The target is an antibiotic biosynthesis monooxygenase from Eubacteriales.

Target sequence: MSLGINVTYRTKPGQRQAFLDGLSAAGVRQAVLAEAGCLQYDYYLSAGDPEEVLLVEQWESPEAQKIHLTQPHMDMVKQLKARFVEQTTLVSYEL

Starting binder sequence: MIITREEQIELFQRLLRAFAEGKSDGRTFKIDGVTVEVITEDDGSDASSVYEQIKRQYRQLLDREPVKL

The predicted pose of the binder on its target:
């Protein structure tokens, strides 16, 4: 049973690129893609809103995603969110 | 099994239709055997807020631009 997650990050005004730059500098996407069970971990911009980032994740199982949340690189994500992000929304769907 | 952008768009259309028909009244529900959950870190417990957040993600799926990180 696979798990899909769409994450919306709403950044502080003018901070979307700084958030993305921080994620890139910390190598978060590459680290997540190397995790067991990660099928997709892609970031997108919203064309209509300069403070929105969409993250699309897919995992082989809910168990793989739970292990993902404990990884050291996710501490960097938590720090970047605290600095640049006002709101995070997750929509998850089990397939 | 990876689902496509088009399949995600179709799923979110069904989510929005289910809300419009009153078939969901919370943050966890099923559409055609798919279990869906919506979580917002600052306050996403009210049903109108859930509907608006599903609408937001639907729009993002339609007009997204890839970022290479």

All structures and effects described here are model predictions, and none has been tested experimentally.

The first mutant combines T35K, Q60T and V67I, and is predicted to bind more tightly than the starting binder. In the binder's second helix, Q60 hydrogen-bonds to target T8, whereas the shorter threonine lies against Y44, S46 and L54 and bonds to the backbone of A47. I67 adds contact with target L20, and K35 keeps the backbone pairing with target E94. No single mutation can be credited, but together they become the best design so far.

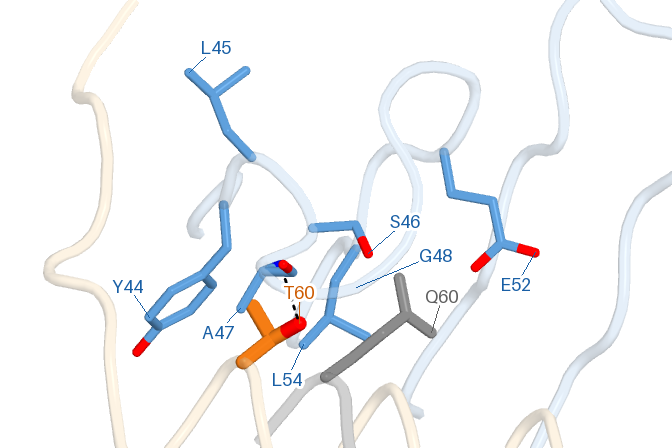
Q60T near target Y44, S46, A47 and L54, with the old side chain gray, the new one orange and target residues blue. These views use one predicted model apiece and draw its polar contacts as dashes; only those that persist from model to model count as bonds in the text.

With Q8A, L11D and F12V in the first helix, predicted affinity is far lower. No reliable binding arrangement emerges, so the mutant is dropped. Binder L11 and F12 both rest on target Y93, and replacing them with a charge and a smaller side chain probably disrupts this hydrophobic patch.

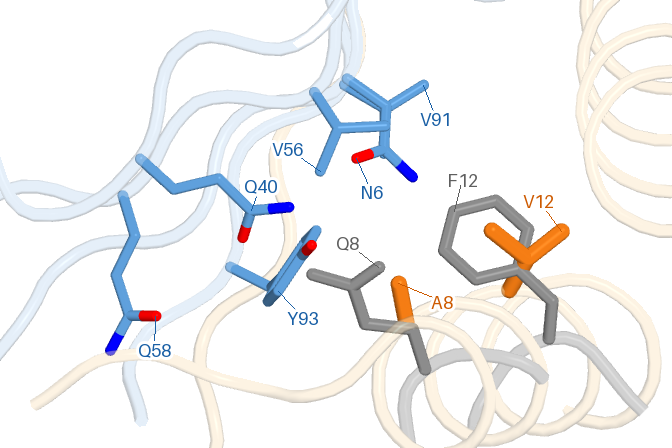
F12V and Q8A near target N6, V91 and Y93.

I39L, D43S and R59W leave predicted affinity essentially unchanged. Binder position 39 still pairs with target L90 through its backbone, S43 gains a hydrogen bond to target Q87, and W59 only grazes target A47, as the arginine did. The mutations are not kept.

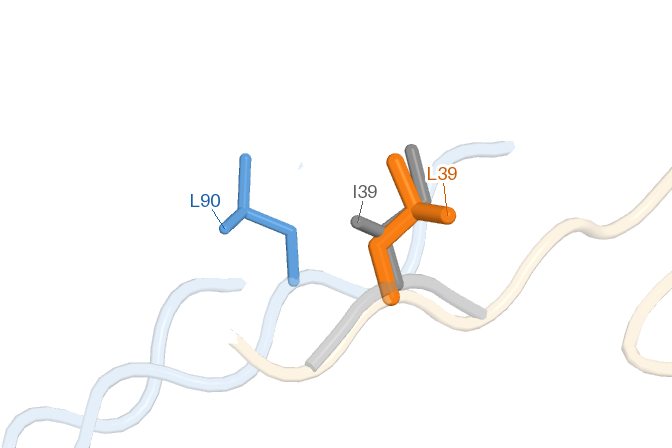
I39L beside target L90.

Q53V, in the second helix, is expected to enhance affinity greatly. The glutamine hydrogen-bonds to target Q87 and T89; valine gives up those bonds but still sits against T89, which now bonds to binder T40. A compact nonpolar group may fit this strand surface better than a flexible amide that must shed water to bind. This is the new best design so far.

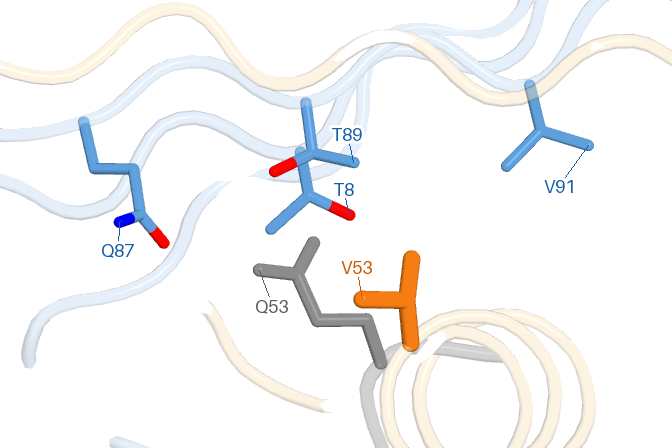
Q53V near target T8, Q87, T89 and V91.

V38T, in the binder's second strand, is predicted to weaken binding. Both side chains touch target V91, but the bond from binder T40 to target T89 disappears. Threonine has nearly valine's shape, so the likely cost is a hydroxyl placed against a nonpolar surface. Valine stays.

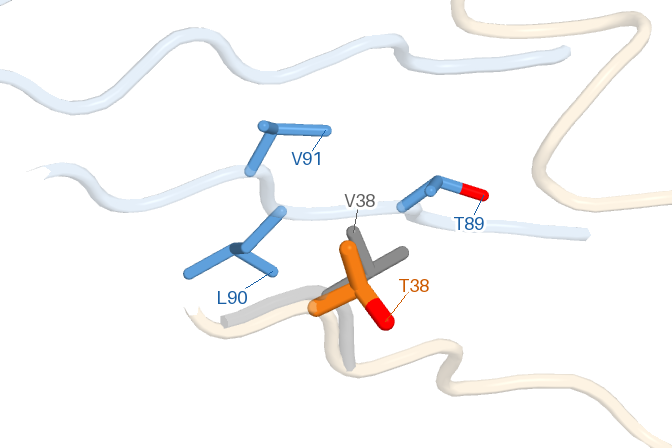
V38T near target T89, L90 and V91.

The mutant carrying V34I, T60H and L69I is predicted to bind more weakly and is set aside. Histidine bonds to target E52 but loses threonine's contacts with Y44 and A47. At the binder's C-terminus, I69 loses the backbone bond to target Q30, and neighboring K68 approaches the like-charged target R29. I34 still touches target Y93, so the other two mutations are the likelier causes.

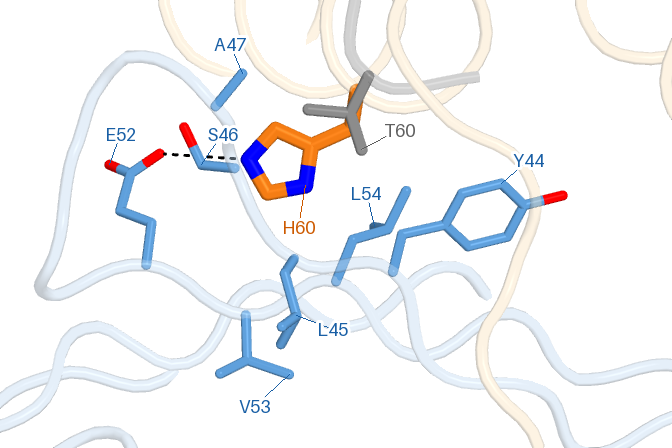
T60H near target Y44, S46, A47, E52 and L54.

Together, E37L, R64L and L69I are expected to reduce affinity sharply. L37 keeps its backbone pairing with target S92 but loses a further bond there. L64 moves onto target Y44, abandoning arginine's bond to the S46 backbone, and I69 leaves target L20. Binder F12 also loses contact with target N6 and Y93. The cause cannot be singled out, and none of the mutations is retained.

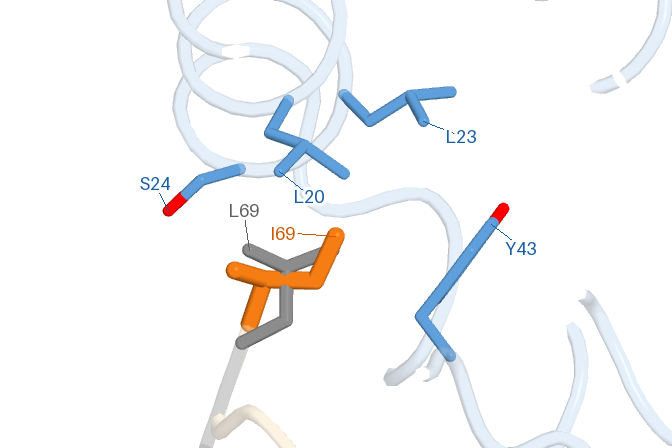
L69I near target L20, L23, S24 and Y43.

Predicted affinity is lower with R5K, K35P and L69I, which are also discarded. Binder position 5 hardly reaches the target with either side chain. P35 still pairs with target E94, although proline lacks a backbone NH and may strain the strand. I69 keeps only target Y43, losing L20, S24 and Q30.

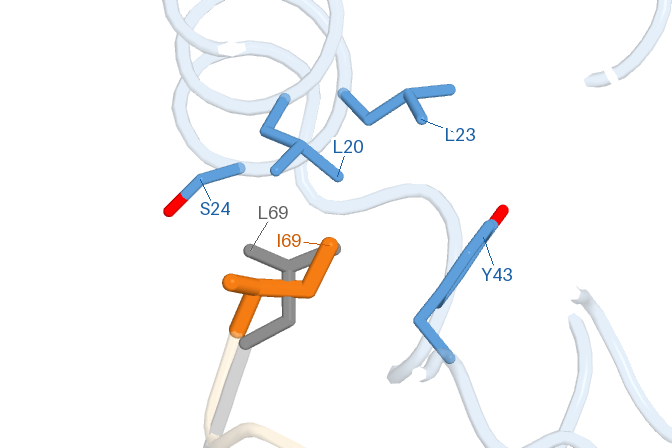
L69I shown with target L20, L23, S24 and Y43.

V53I makes no appreciable difference to predicted binding. Isoleucine rests on target T89 just as valine does, suggesting that either branched hydrophobe suits the site and the extra carbon adds little. Valine is retained.

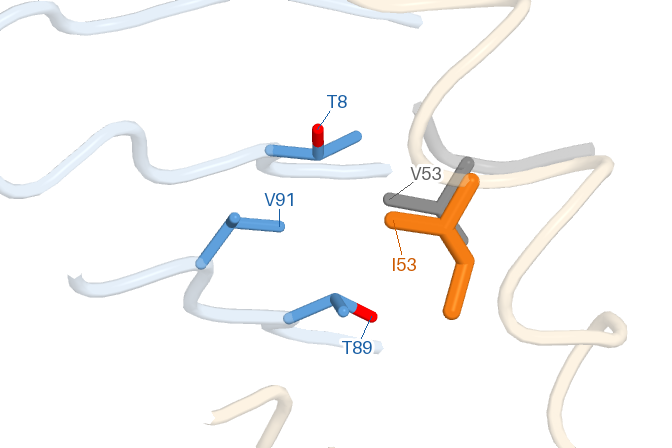
V53I near target T8, T89 and V91.

Combining I2W, K35I and T40N is predicted to weaken binding, so the best design so far stands. W2 adds contact with target Q58, but I35 no longer lies against target E94, and N40 loses threonine's packing on target Q87 and bond to T89. These losses along the paired strands may outweigh the gain.

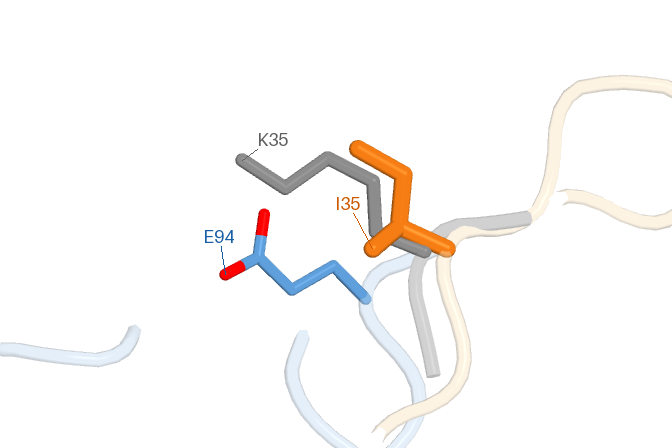
K35I beside target E94.

The next mutant, with I2M, Q8I and S24V, is predicted to bind more tightly. M2 extends from target L39 to Q40. I8 gives up a hydrogen bond to Q40 and sits loosely near target V56 and Y93, surroundings that may suit a nonpolar group. Binder position 24 has no lasting target contact before or after. The contacts explain the gain only partly, but all three mutations join the best design so far.

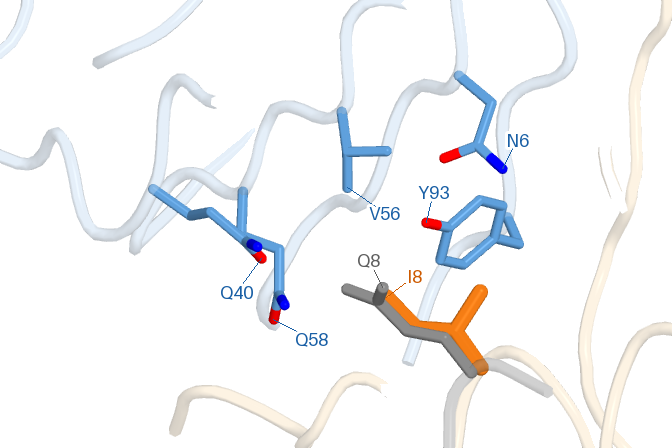
Q8I near target N6, Q40, V56, Q58 and Y93.

With I39E, predicted affinity holds steady. The binder's backbone pairing with target L90 survives even this switch from hydrophobic to charged, suggesting that the side chain matters little. Isoleucine stays.

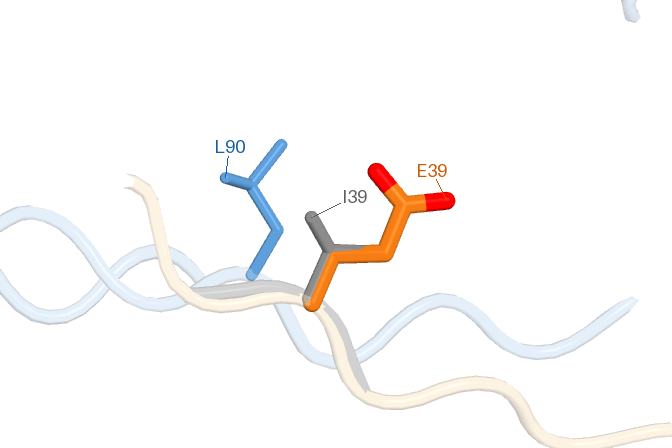
I39E beside target L90.

E37T is likewise expected to leave affinity about the same and is not adopted. Threonine, which is well suited to strands, preserves the backbone pairing with target S92. An additional bond to S92 is lost at no evident cost.

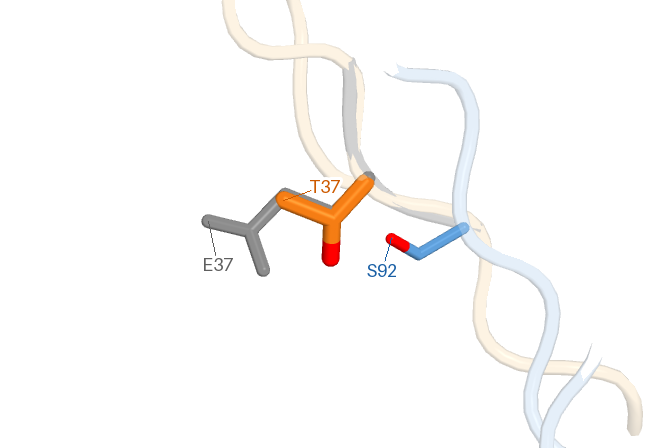
E37T beside target S92.

The F12K, D46F and T60V mutant is predicted to bind far more weakly and is dropped. K12 loses phenylalanine's contacts with target N6 and Y93. V60 has no hydroxyl to bond to the target A47 backbone and touches only S46, while F46 finds no stable partner. A charge in the hydrophobic patch is a plausible cause, though it is not tested alone.

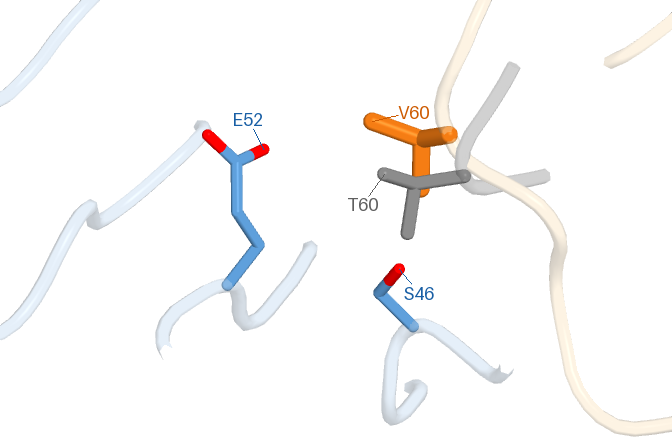
T60V near target S46 and E52, with the old binder superimposed on the new pose.

L11V, E41Y and R64N are expected to reduce affinity substantially. The shorter V11 no longer reaches target Y93. Y41 preserves the backbone pairing with target T88 but forfeits the salt bridge to K81, and N64 retains only a bond to the target L45 backbone. Any of these losses could contribute, and the mutant is not kept.

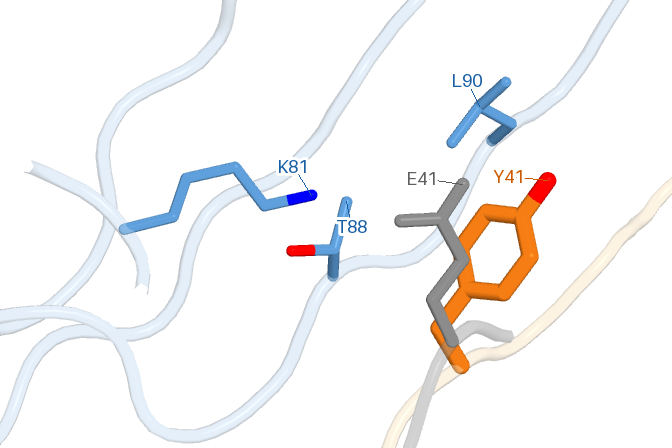
E41Y near target K81, T88 and L90.

Predicted affinity is about the same with D42L, S48M and L69D, which are not carried forward. L42 touches target Q87 as aspartate did, and M48 makes only glancing contact. D69 exchanges leucine's packing on target L20, L23, S24 and Y43 for a salt bridge to R29, which may compensate.

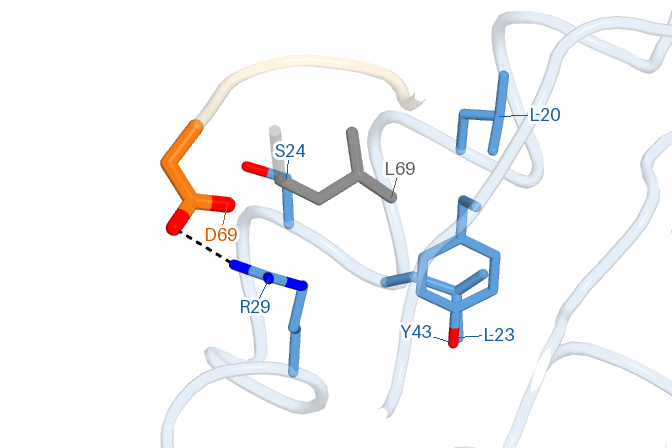
L69D near target L20, L23, S24, R29 and Y43.

I39E, T40D and R64G also have little net effect on predicted binding. E39 still pairs with target L90, and D40 keeps the hydrogen bond to target T89. G64 loses arginine's bonds to the target L45 and S46 backbone, so these appear dispensable in this combination. The best design so far is unchanged.

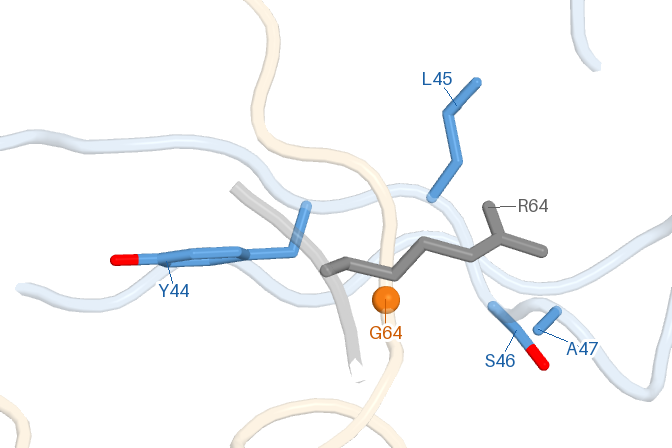
R64G near target Y44, L45, S46 and A47.

M1I, I8F and V34A are predicted to weaken binding greatly and are not adopted. I1 keeps its backbone bond to target S2. F8 presses against target V56, Q58 and Y93, but A34 loses Y93, and binder Q57 loses part of its hold on target N6. The ring may crowd the site, or the alanine may leave a gap.

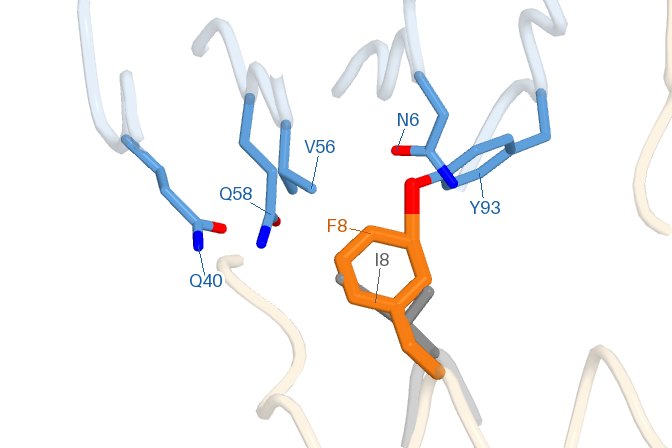
I8F near target N6, Q40, V56, Q58 and Y93.

The best design overall carries I2M, Q8I, S24V, T35K, Q53V, Q60T and V67I, and is predicted to bind far more tightly than the starting binder.

Final binder sequence: MMITREEIIELFQRLLRAFAEGKVDGRTFKIDGVKVEVITEDDGSDASSVYEVIKRQYRTLLDREPIKL

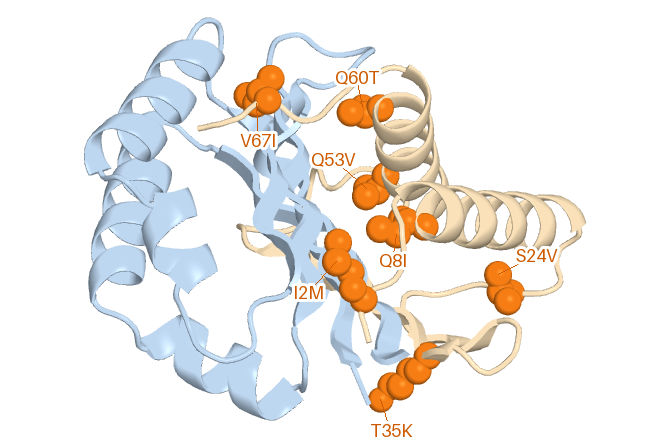
The final complex, with the target pale blue, the binder pale orange and side chains that differ from the start as orange spheres.

The predictions favor a binder whose strand pairs with target T88 through E94, using positions 35, 37, 39 and 41. The backbone does much of this work, and positions 37 and 39 accept different side chains. Binder L11, F12 and V34 supply hydrophobic cover for target Y93, and V38 does so for V91. The clearest single gain comes from a branched hydrophobe at binder position 53, against target T89.

The favored polar contacts, though never tested individually, join binder T40 to target T89, E41 to K81, and T60 to the A47 backbone. In the binder's tail, I67 pairs with target Y43, while position 69 can offer leucine to the L20 patch or, apparently, aspartate to R29.

The predictions argue against a polar group at binder position 38. With less certainty, since these mutations came in groups, they also disfavor smaller or charged residues at positions 11 and 12, alanine at 34, and isoleucine at 69.